Interviewer: A tryptophan beside a pair of cysteines marks this site on the target, a TlpA family protein disulfide reductase from Bacteroidota.

The target sequence is: MGKVRILGIMLAIIGLSMNATSQKVKVGTAVGDKAPDLTFEDPNGKELSLSDLEGNLVLVDFWASWCGPCRRENPHVVSAYDKYQKAKFKTAKGFEVFSVSLDKAMANWKGAIAKDGLKWKWHVSDLKGWQSKAAAKYGVRSIPTAFLVDENGIIVAKGDQLRGMGLHRELDSHVKSFK

The starting minibinder, of 94 residues, is: QLEDDLEDQIDFNQEELQEARQNPDDLKEDMADNLDFQAQQVLNADGNEPRAQRLLAQADQTIEEIDQVLAQHGLVEGRERRRQSRQRRRRQRR

Predicted complex (target, then binder):
């Protein structure tokens, strides 16, 4: 009687652990979801995919050249990029920014990248403004809007908590050390 | 918050407007459209709040100034849409 109950408890504990670790992660835009993949062209016509950044902590940043508050936020993103390129993370291999533009004209998009010093490689757009397929896929209805995606492709933060000082605070929680 | 973003868009558009007097090719209709959209969001959220009322008036004036400069350079697309939006906001604020 007692040995059978103990074995039953151990099997239940193992079962709970297996269920927790085997549970599928749904693709979606909530914290805890697997981030939907994005594949669009950069300013030179090269296709870039969010999934190519797997293993990194990735800021997925929705913006546009015509968006005043986005332009005000861009120096903060540049500052974070410069700082956290030098970070060693607890589990991620590095930090990258994946920028999605809601511009409608190539010249405005490229001009703002240059003017604001958005020096990272990962810039995409379908040049459809608010008809952007990327914005639709992520449920983005206003900009600036950003998502932080971990090394496994899981959304770990989004929205207002990634604005201004919040971006640095969130990134710091993933840092092991600098240099 | 919506009001801070609206203020940032007003300031951005005013800076671009100053530069456009020297180089009008830099003025963008999309920034007037975005200011118009953000003004509507603030009005819908709490347009009666005193700061919101001031920002909405500033937004409408800024859009009008941009549309005047754009029209002087033959860029009139969207002008009527933005004018009607401002007219509707003025009625709702009463």
């Amino acid at each position: 009687m007692g040995k059978v109950r103990i074995l039953g408890i151990m099997l239940a504990i193992i079962g709970l652990s297996m269920n927790a670790t085997s549970q599928k992660v749904k693709v979606g835009t909530a914290v805890g979801d697997k981030a939907p993949d994005l594949t669009f062209e950069d300013p030179n016509g090269k296709e870039l995919s969010l999934s190519d950044l797997e293993g990194n902590l990735v800021l997925v940043d929705f913006w546009a050249s015509w968006c005043g508050p986005c332009r005000r936020e861009n120096p903060h993103v540049v500052s974070a990029y410069d700082k956290y390129q030098k970070a060693k993370f607890k589990t991620a291999k590095g930090f990258e920014v994946f920028s999605v533009s809601l511009d409608k004209a190539m010249a405005n998009w490229k001009g703002a990248i240059a003017k604001d010093g958005l020096k990272w490689k990962w810039h995409v757009s379908d040049l459809k403004g608010w008809q952007s397929k990327a914005a639709a896929k992520y449920g983005v209805r206003s900009i600036p809007t950003a998502f932080l995606v971990d090394e496994n492709g899981i959304i770990v933060a989004k929205g207002d908590q990634l604005r201004g000082m919040g971006l640095h605070r969130e990134l710091d929680s993933h840092v092991k050390s600098f240099k | 918050q919506l009001e801070d973003d609206l203020e940032d868009q007003i300031d951005f558009n005013q800076e671009e407007l100053q530069e456009a007097r020297q180089n009008p090719d830099d003025l963008k209709e999309d920034m007037a459209d975005n200011l118009d959209f953000q003004a509507q969001q603030v009005l819908n959220a709490d347009g009666n709040e005193p700061r919101a009322q001031r920002l909405l008036a500033q937004a409408d004036q800024t859009i009008e100034e941009i549309d005047q400069v754009l029209a002087q350079h033959g860029l009139v697309e969207g002008r009527e849409r933005r004018r009607q939006s401002r007219q509707r906001r003025r009625r709702q604020r009463r």

How do they meet?

Designer: Binder helix 1 lies along the target's Trp66 to Arg72 stretch, while helix 2 also touches Trp66 and reaches Lys104 and Asn108. All structures and changes in binding here come from calculation, not measurement. Each round alters the reference, the best binder so far.

Interviewer: Take F12W/K28W. Binder Phe12 rests against target Trp66, Gly68 and Arg71, and binder Lys28 against Asn108. What happens?

Designer: Predicted binding is reduced. Trp12 keeps only target Gly68, and Trp28 finds no steady partner. Helix 2 gains contacts with target Ser65 and Trp130, but binder Asp8 loses its salt bridge to Arg72. The larger ring may fit poorly at position 12.

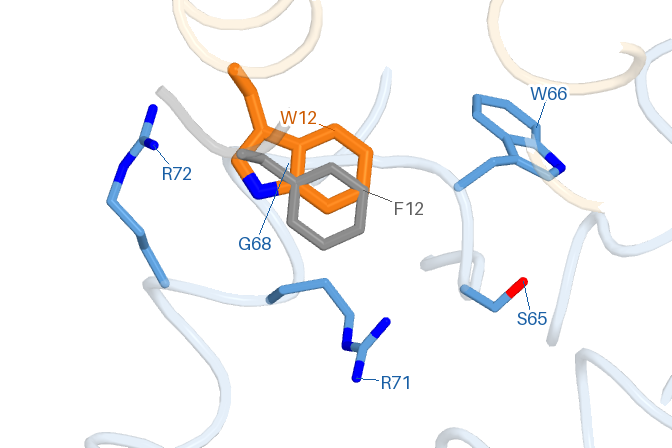
F12W near target Trp66, Gly68 and Arg71, with the old side chain gray, the new one orange and target residues blue. Only one of the repeated predictions is pictured each time, with dashes for its possible hydrogen bonds; the text follows the consensus of the predictions, so the two can differ.

Interviewer: And D5E/K28T? Binder Asp5 touches target Pro69 and pairs with Arg163, while binder Lys28 meets Asn108.

Designer: The calculation disfavors it. Glu5 keeps the salt bridge but leaves Pro69, and Thr28 only grazes Asn108. Either loss of packing could be responsible.

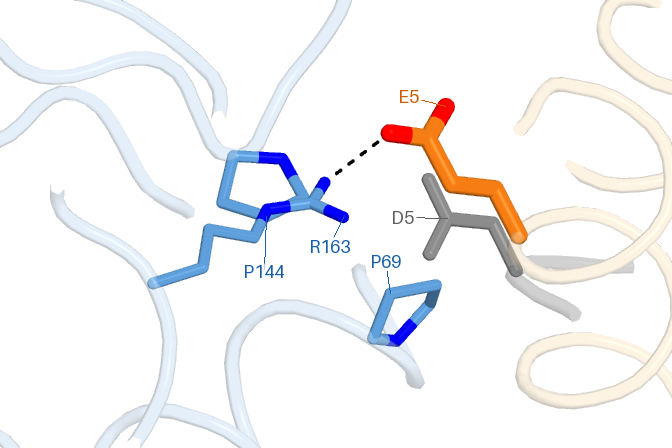
D5E beside target Pro69 and Arg163.

Interviewer: F12L/D30Q replaces the binder's ring on Trp66, Gly68 and Arg71, plus its Asp30, which touches target Trp66 and forms a salt bridge with Lys104.

Designer: Computed binding goes down sharply. No reliable pose emerges, so contacts cannot tell us which substitution matters.

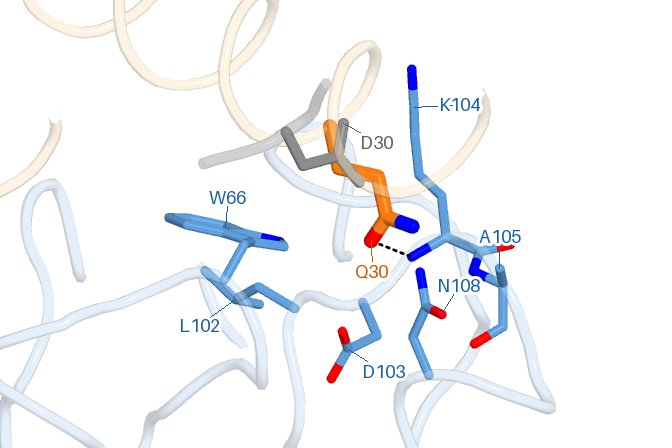
D30Q near target Trp66, Lys104 and Asn108.

Interviewer: D30Q/V76D changes that same aspartate, along with binder Val76, a loop residue without a steady target contact.

Designer: Predicted binding is improved, and this becomes the reference. Gln30 lies against target Trp66 and Lys104 without the salt bridge, and Asp76 has no lasting partner. A neutral amide may suit the tryptophan's surroundings, though the credit cannot be separated. It also suggests F12L was the trouble in the previous round.

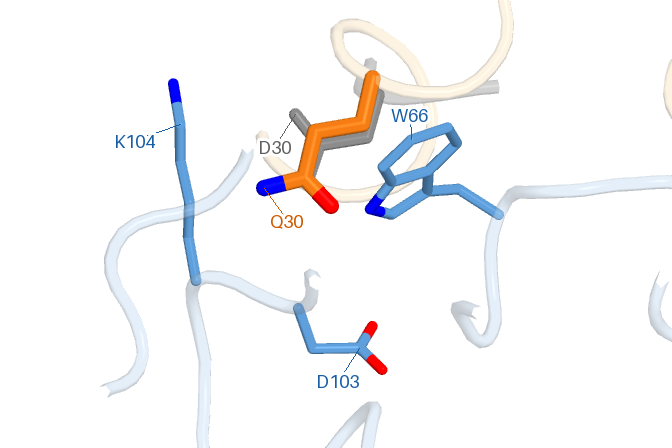
D30Q with target Trp66, Asp103 and Lys104.

Interviewer: What about L27Y/Q30E? Binder Leu27 contacts target Trp66 and Asn108, and binder Gln30 contacts Trp66 and Lys104.

Designer: That is expected to hurt. Tyr27 keeps both partners and hydrogen-bonds to the backbone of target Ser65, while Glu30 restores the Lys104 salt bridge. Those gains do not explain the result. Perhaps stripping water from the new polar groups costs more than they return.

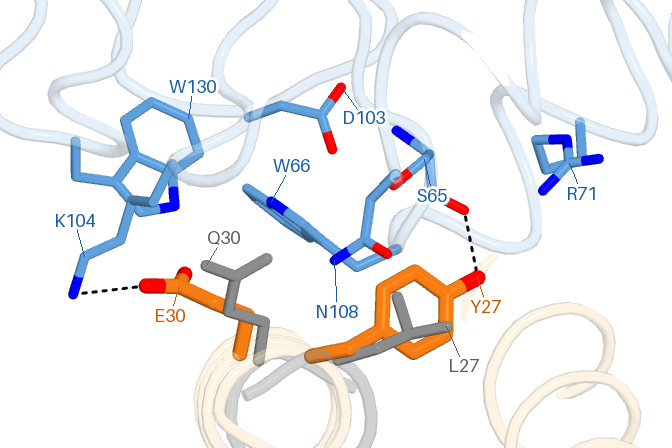
L27Y/Q30E among target Ser65, Trp66, Lys104 and Asn108.

Interviewer: Next is Q9N/E16K. Binder Gln9 hydrogen-bonds to the backbone of target Trp66 and Gly68 and touches Cys67 and Pro69. Binder Glu16 just brushes target Lys115.

Designer: It is strongly disfavored by the calculation. Asn9 retains only Gly68 and Pro69, and Lys16 puts a positive charge near Lys115. The pose shifts, and binder Phe12 and Leu27 both lose Trp66. Shorter reach and charge repulsion are both plausible causes.

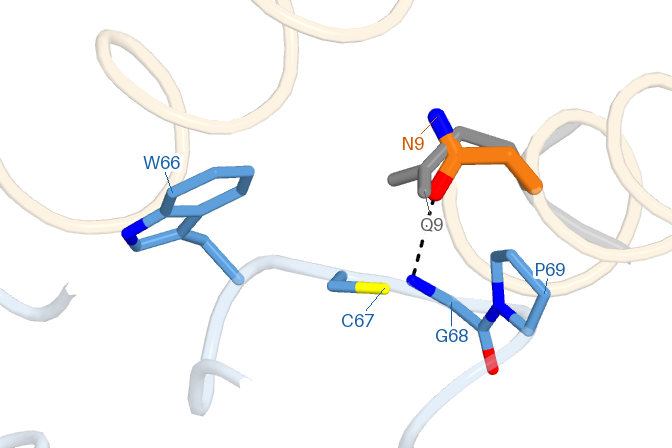
Q9N beside target Trp66, Cys67, Gly68 and Pro69.

Interviewer: How does Q1M/K28Q fare? Binder Gln1 skims target Asp160 and Arg163, and binder Lys28 has no steady contact in this reference.

Designer: Computed binding goes up, so both substitutions join D30Q/V76D in the reference. Met1 still only skims those residues, and Gln28 stays unengaged. Elsewhere, binder Glu16 gains a salt bridge with target Lys115, so the benefit may be indirect.

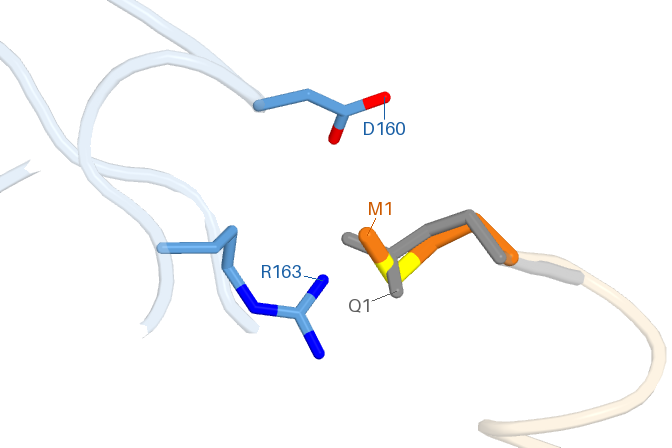
Q1M near target Asp160 and Arg163.

Interviewer: M31W/N34M changes binder Met31 and Asn34, which both lean on target Trp66.

Designer: Predicted binding is greatly reduced. Met34 still reaches Trp66, but Trp31 makes no stable contact. The binder shifts, and its Leu27 comes away from target Ser65 and Trp66. There may be too little room here for the added bulk.

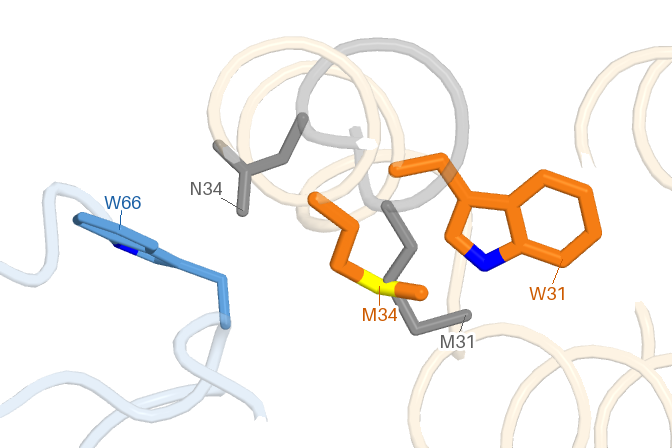
M31W/N34M around target Trp66, with the old binder laid onto the new pose.

Interviewer: Then L27D/E49P? Binder Leu27 now touches target Ser65, Trp66 and Asn108, while Glu49, in a binder loop, has no regular partner.

Designer: The pair is predicted to impair binding. Asp27 hydrogen-bonds to Asn108 but gives up Ser65 and Trp66 and sits near the negative target Asp103. The binder's Glu16 salt bridge also disappears. Lost packing and repulsion probably contribute, though the proline could too.

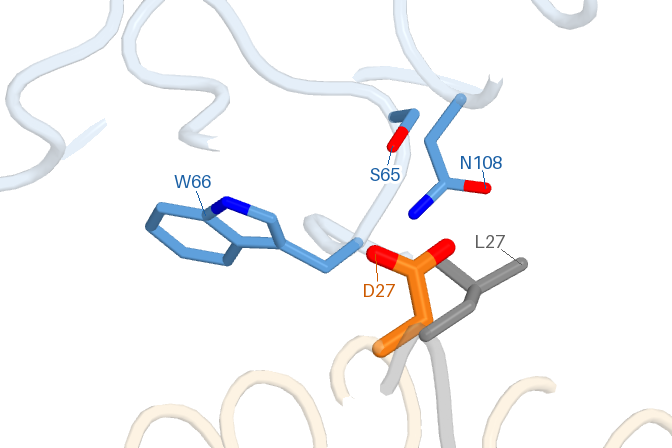
L27D with target Ser65, Trp66 and Asn108.

Interviewer: Consider D5M/F12V. Binder Asp5 meets target Pro69 and Arg163, and binder Phe12 covers Trp66, Gly68 and Arg71.

Designer: Computed binding goes down steeply, and the binder cannot be placed with confidence. Methionine cannot form a salt bridge, and valine is probably too small to replace the ring.

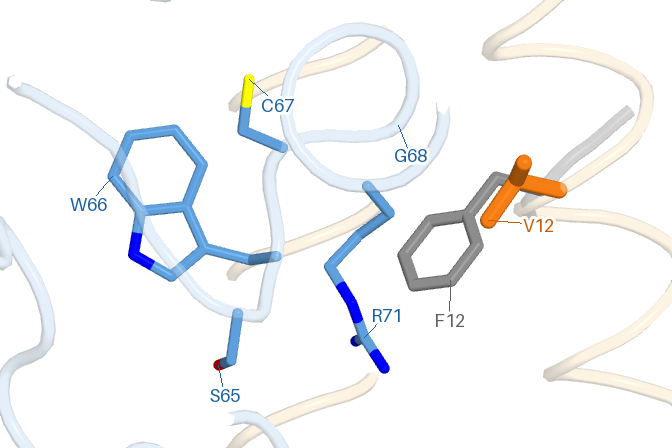
F12V near target Trp66, Gly68 and Arg71, with the variant laid onto the earlier design's pose.

Interviewer: Q9L/F12A replaces that same ring and binder Gln9, with its hydrogen bonds to the backbone of target Trp66 and Gly68.

Designer: This is expected to hurt badly, and the pose is uncertain. Leucine's side chain cannot make those bonds and alanine offers little surface, so two anchors may go at once.

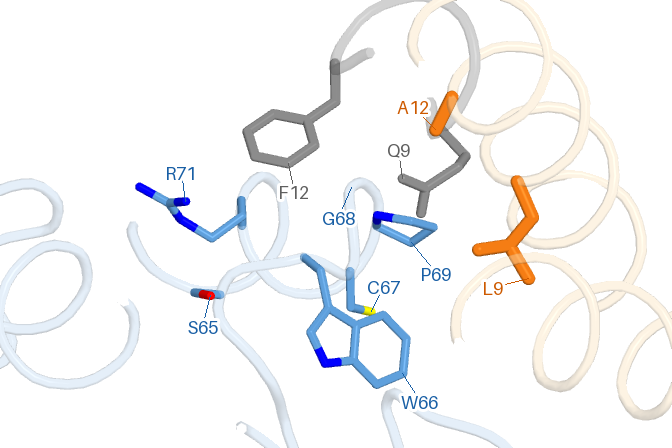
Q9L/F12A beside target Trp66, Gly68, Pro69 and Arg71.

Interviewer: What of Q9M/Q84R? Binder Gln9 contacts target Trp66 through Pro69, whereas Gln84, in binder helix 4, has no steady contact.

Designer: The calculation heavily disfavors it. Met9 touches only Pro69, and Arg84 remains unengaged. Methionine is close to glutamine in size, which points to the missing backbone hydrogen bonds as the likely cause.

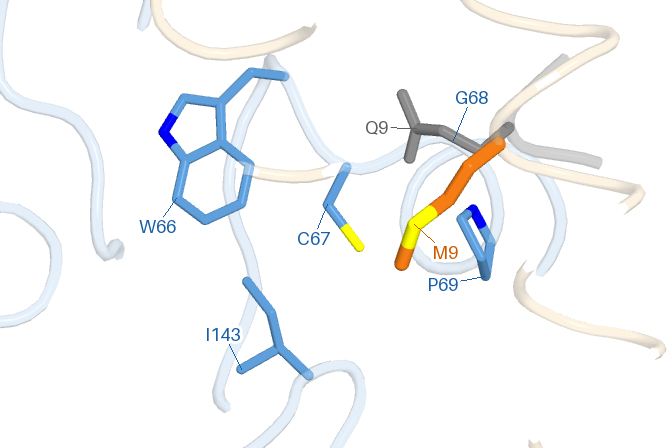
Q9M near target Trp66, Gly68, Pro69 and Ile143.

Interviewer: D5E/D8L alters two binder aspartates against target Pro69. Asp5 pairs with target Arg163, and Asp8 with target Arg72.

Designer: Predicted binding is much reduced, with no dependable pose. D5E also appeared in an earlier, milder loss, so removing the Asp8 charge may add damage, although the backgrounds differ.

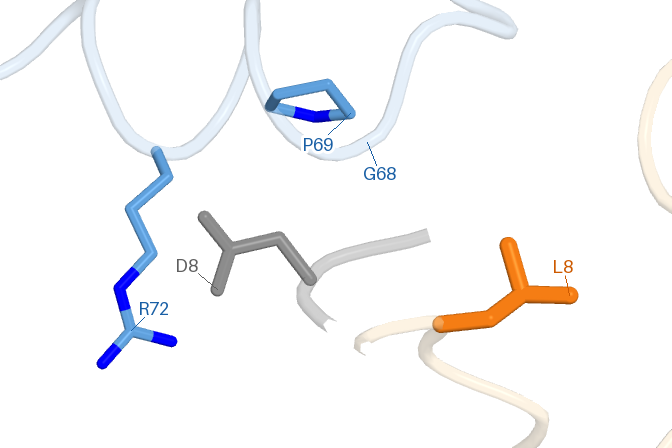
D8L near target Pro69 and Arg72, with the variant laid onto the earlier design's pose.

Interviewer: And M1N/N34Q? Binder Met1 lightly touches target Asp160 and Arg163, and binder Asn34 sits against Trp66.

Designer: Predicted binding is essentially unchanged, and the reference stays. Asn1 has no steady partner, while Gln34 keeps Trp66. Both positions seem to allow some variation.

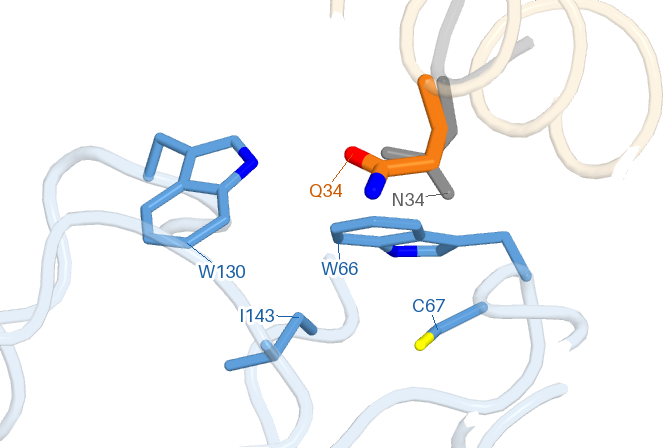
N34Q with target Trp66, Trp130 and Ile143.

Interviewer: Q9H/Q40R changes binder Gln9, bonded to the target backbone at Trp66 and Gly68, and Gln40, in binder helix 2 without a lasting contact.

Designer: It is predicted to impair binding severely, and no trustworthy pose results. Histidine can form hydrogen bonds, but its ring may not match glutamine's geometry. An effect of Arg40 cannot be excluded.

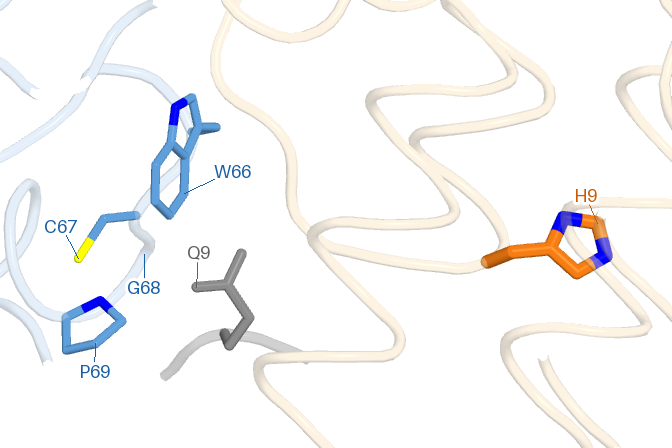
Q9H beside target Trp66 through Pro69, with the variant laid onto the earlier design's pose.

Interviewer: Which design comes out best overall?

Designer: The one carrying Q1M/K28Q/D30Q/V76D. Its predicted binding is greatly improved over the start, and its interface is modelled with confidence.

Its sequence is: MLEDDLEDQIDFNQEELQEARQNPDDLQEQMADNLDFQAQQVLNADGNEPRAQRLLAQADQTIEEIDQVLAQHGLDEGRERRRQSRQRRRRQRR

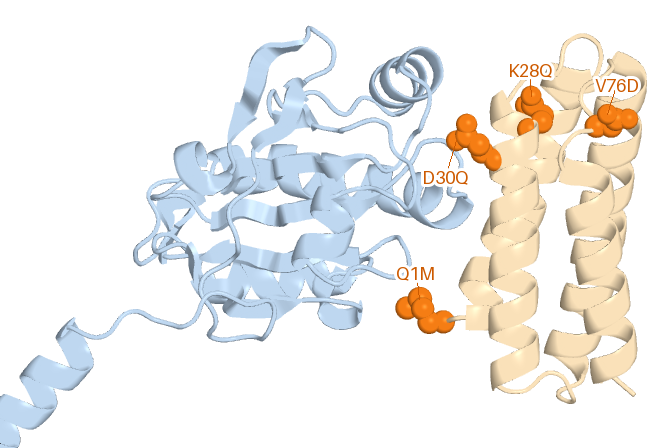
The final complex, with the target pale blue, the binder pale orange and side chains that differ from the start as orange spheres.

Interviewer: So what does this target want from a binder?

Designer: On binder helix 1, the predictions favor glutamine at position 9, bonding to the backbone of target Trp66 and Gly68, and phenylalanine at 12, against Trp66, Gly68 and Arg71. Around them they favor acidic side chains, with binder Asp5, Asp8 and Glu16 pairing with target Arg163, Arg72 and Lys115, respectively.

On helix 2, they favor uncharged, medium-sized side chains around target Trp66: Leu27, Gln30, Met31, and asparagine or glutamine at 34. Binder Asp26 adds a hydrogen bond to target Asn108.

They disfavor replacing binder Gln9 or Phe12, crowding target Trp66 with larger rings, and placing like charges near target Asp103 or Lys115. Because the substitutions come in pairs, these preferences for single positions remain inferences.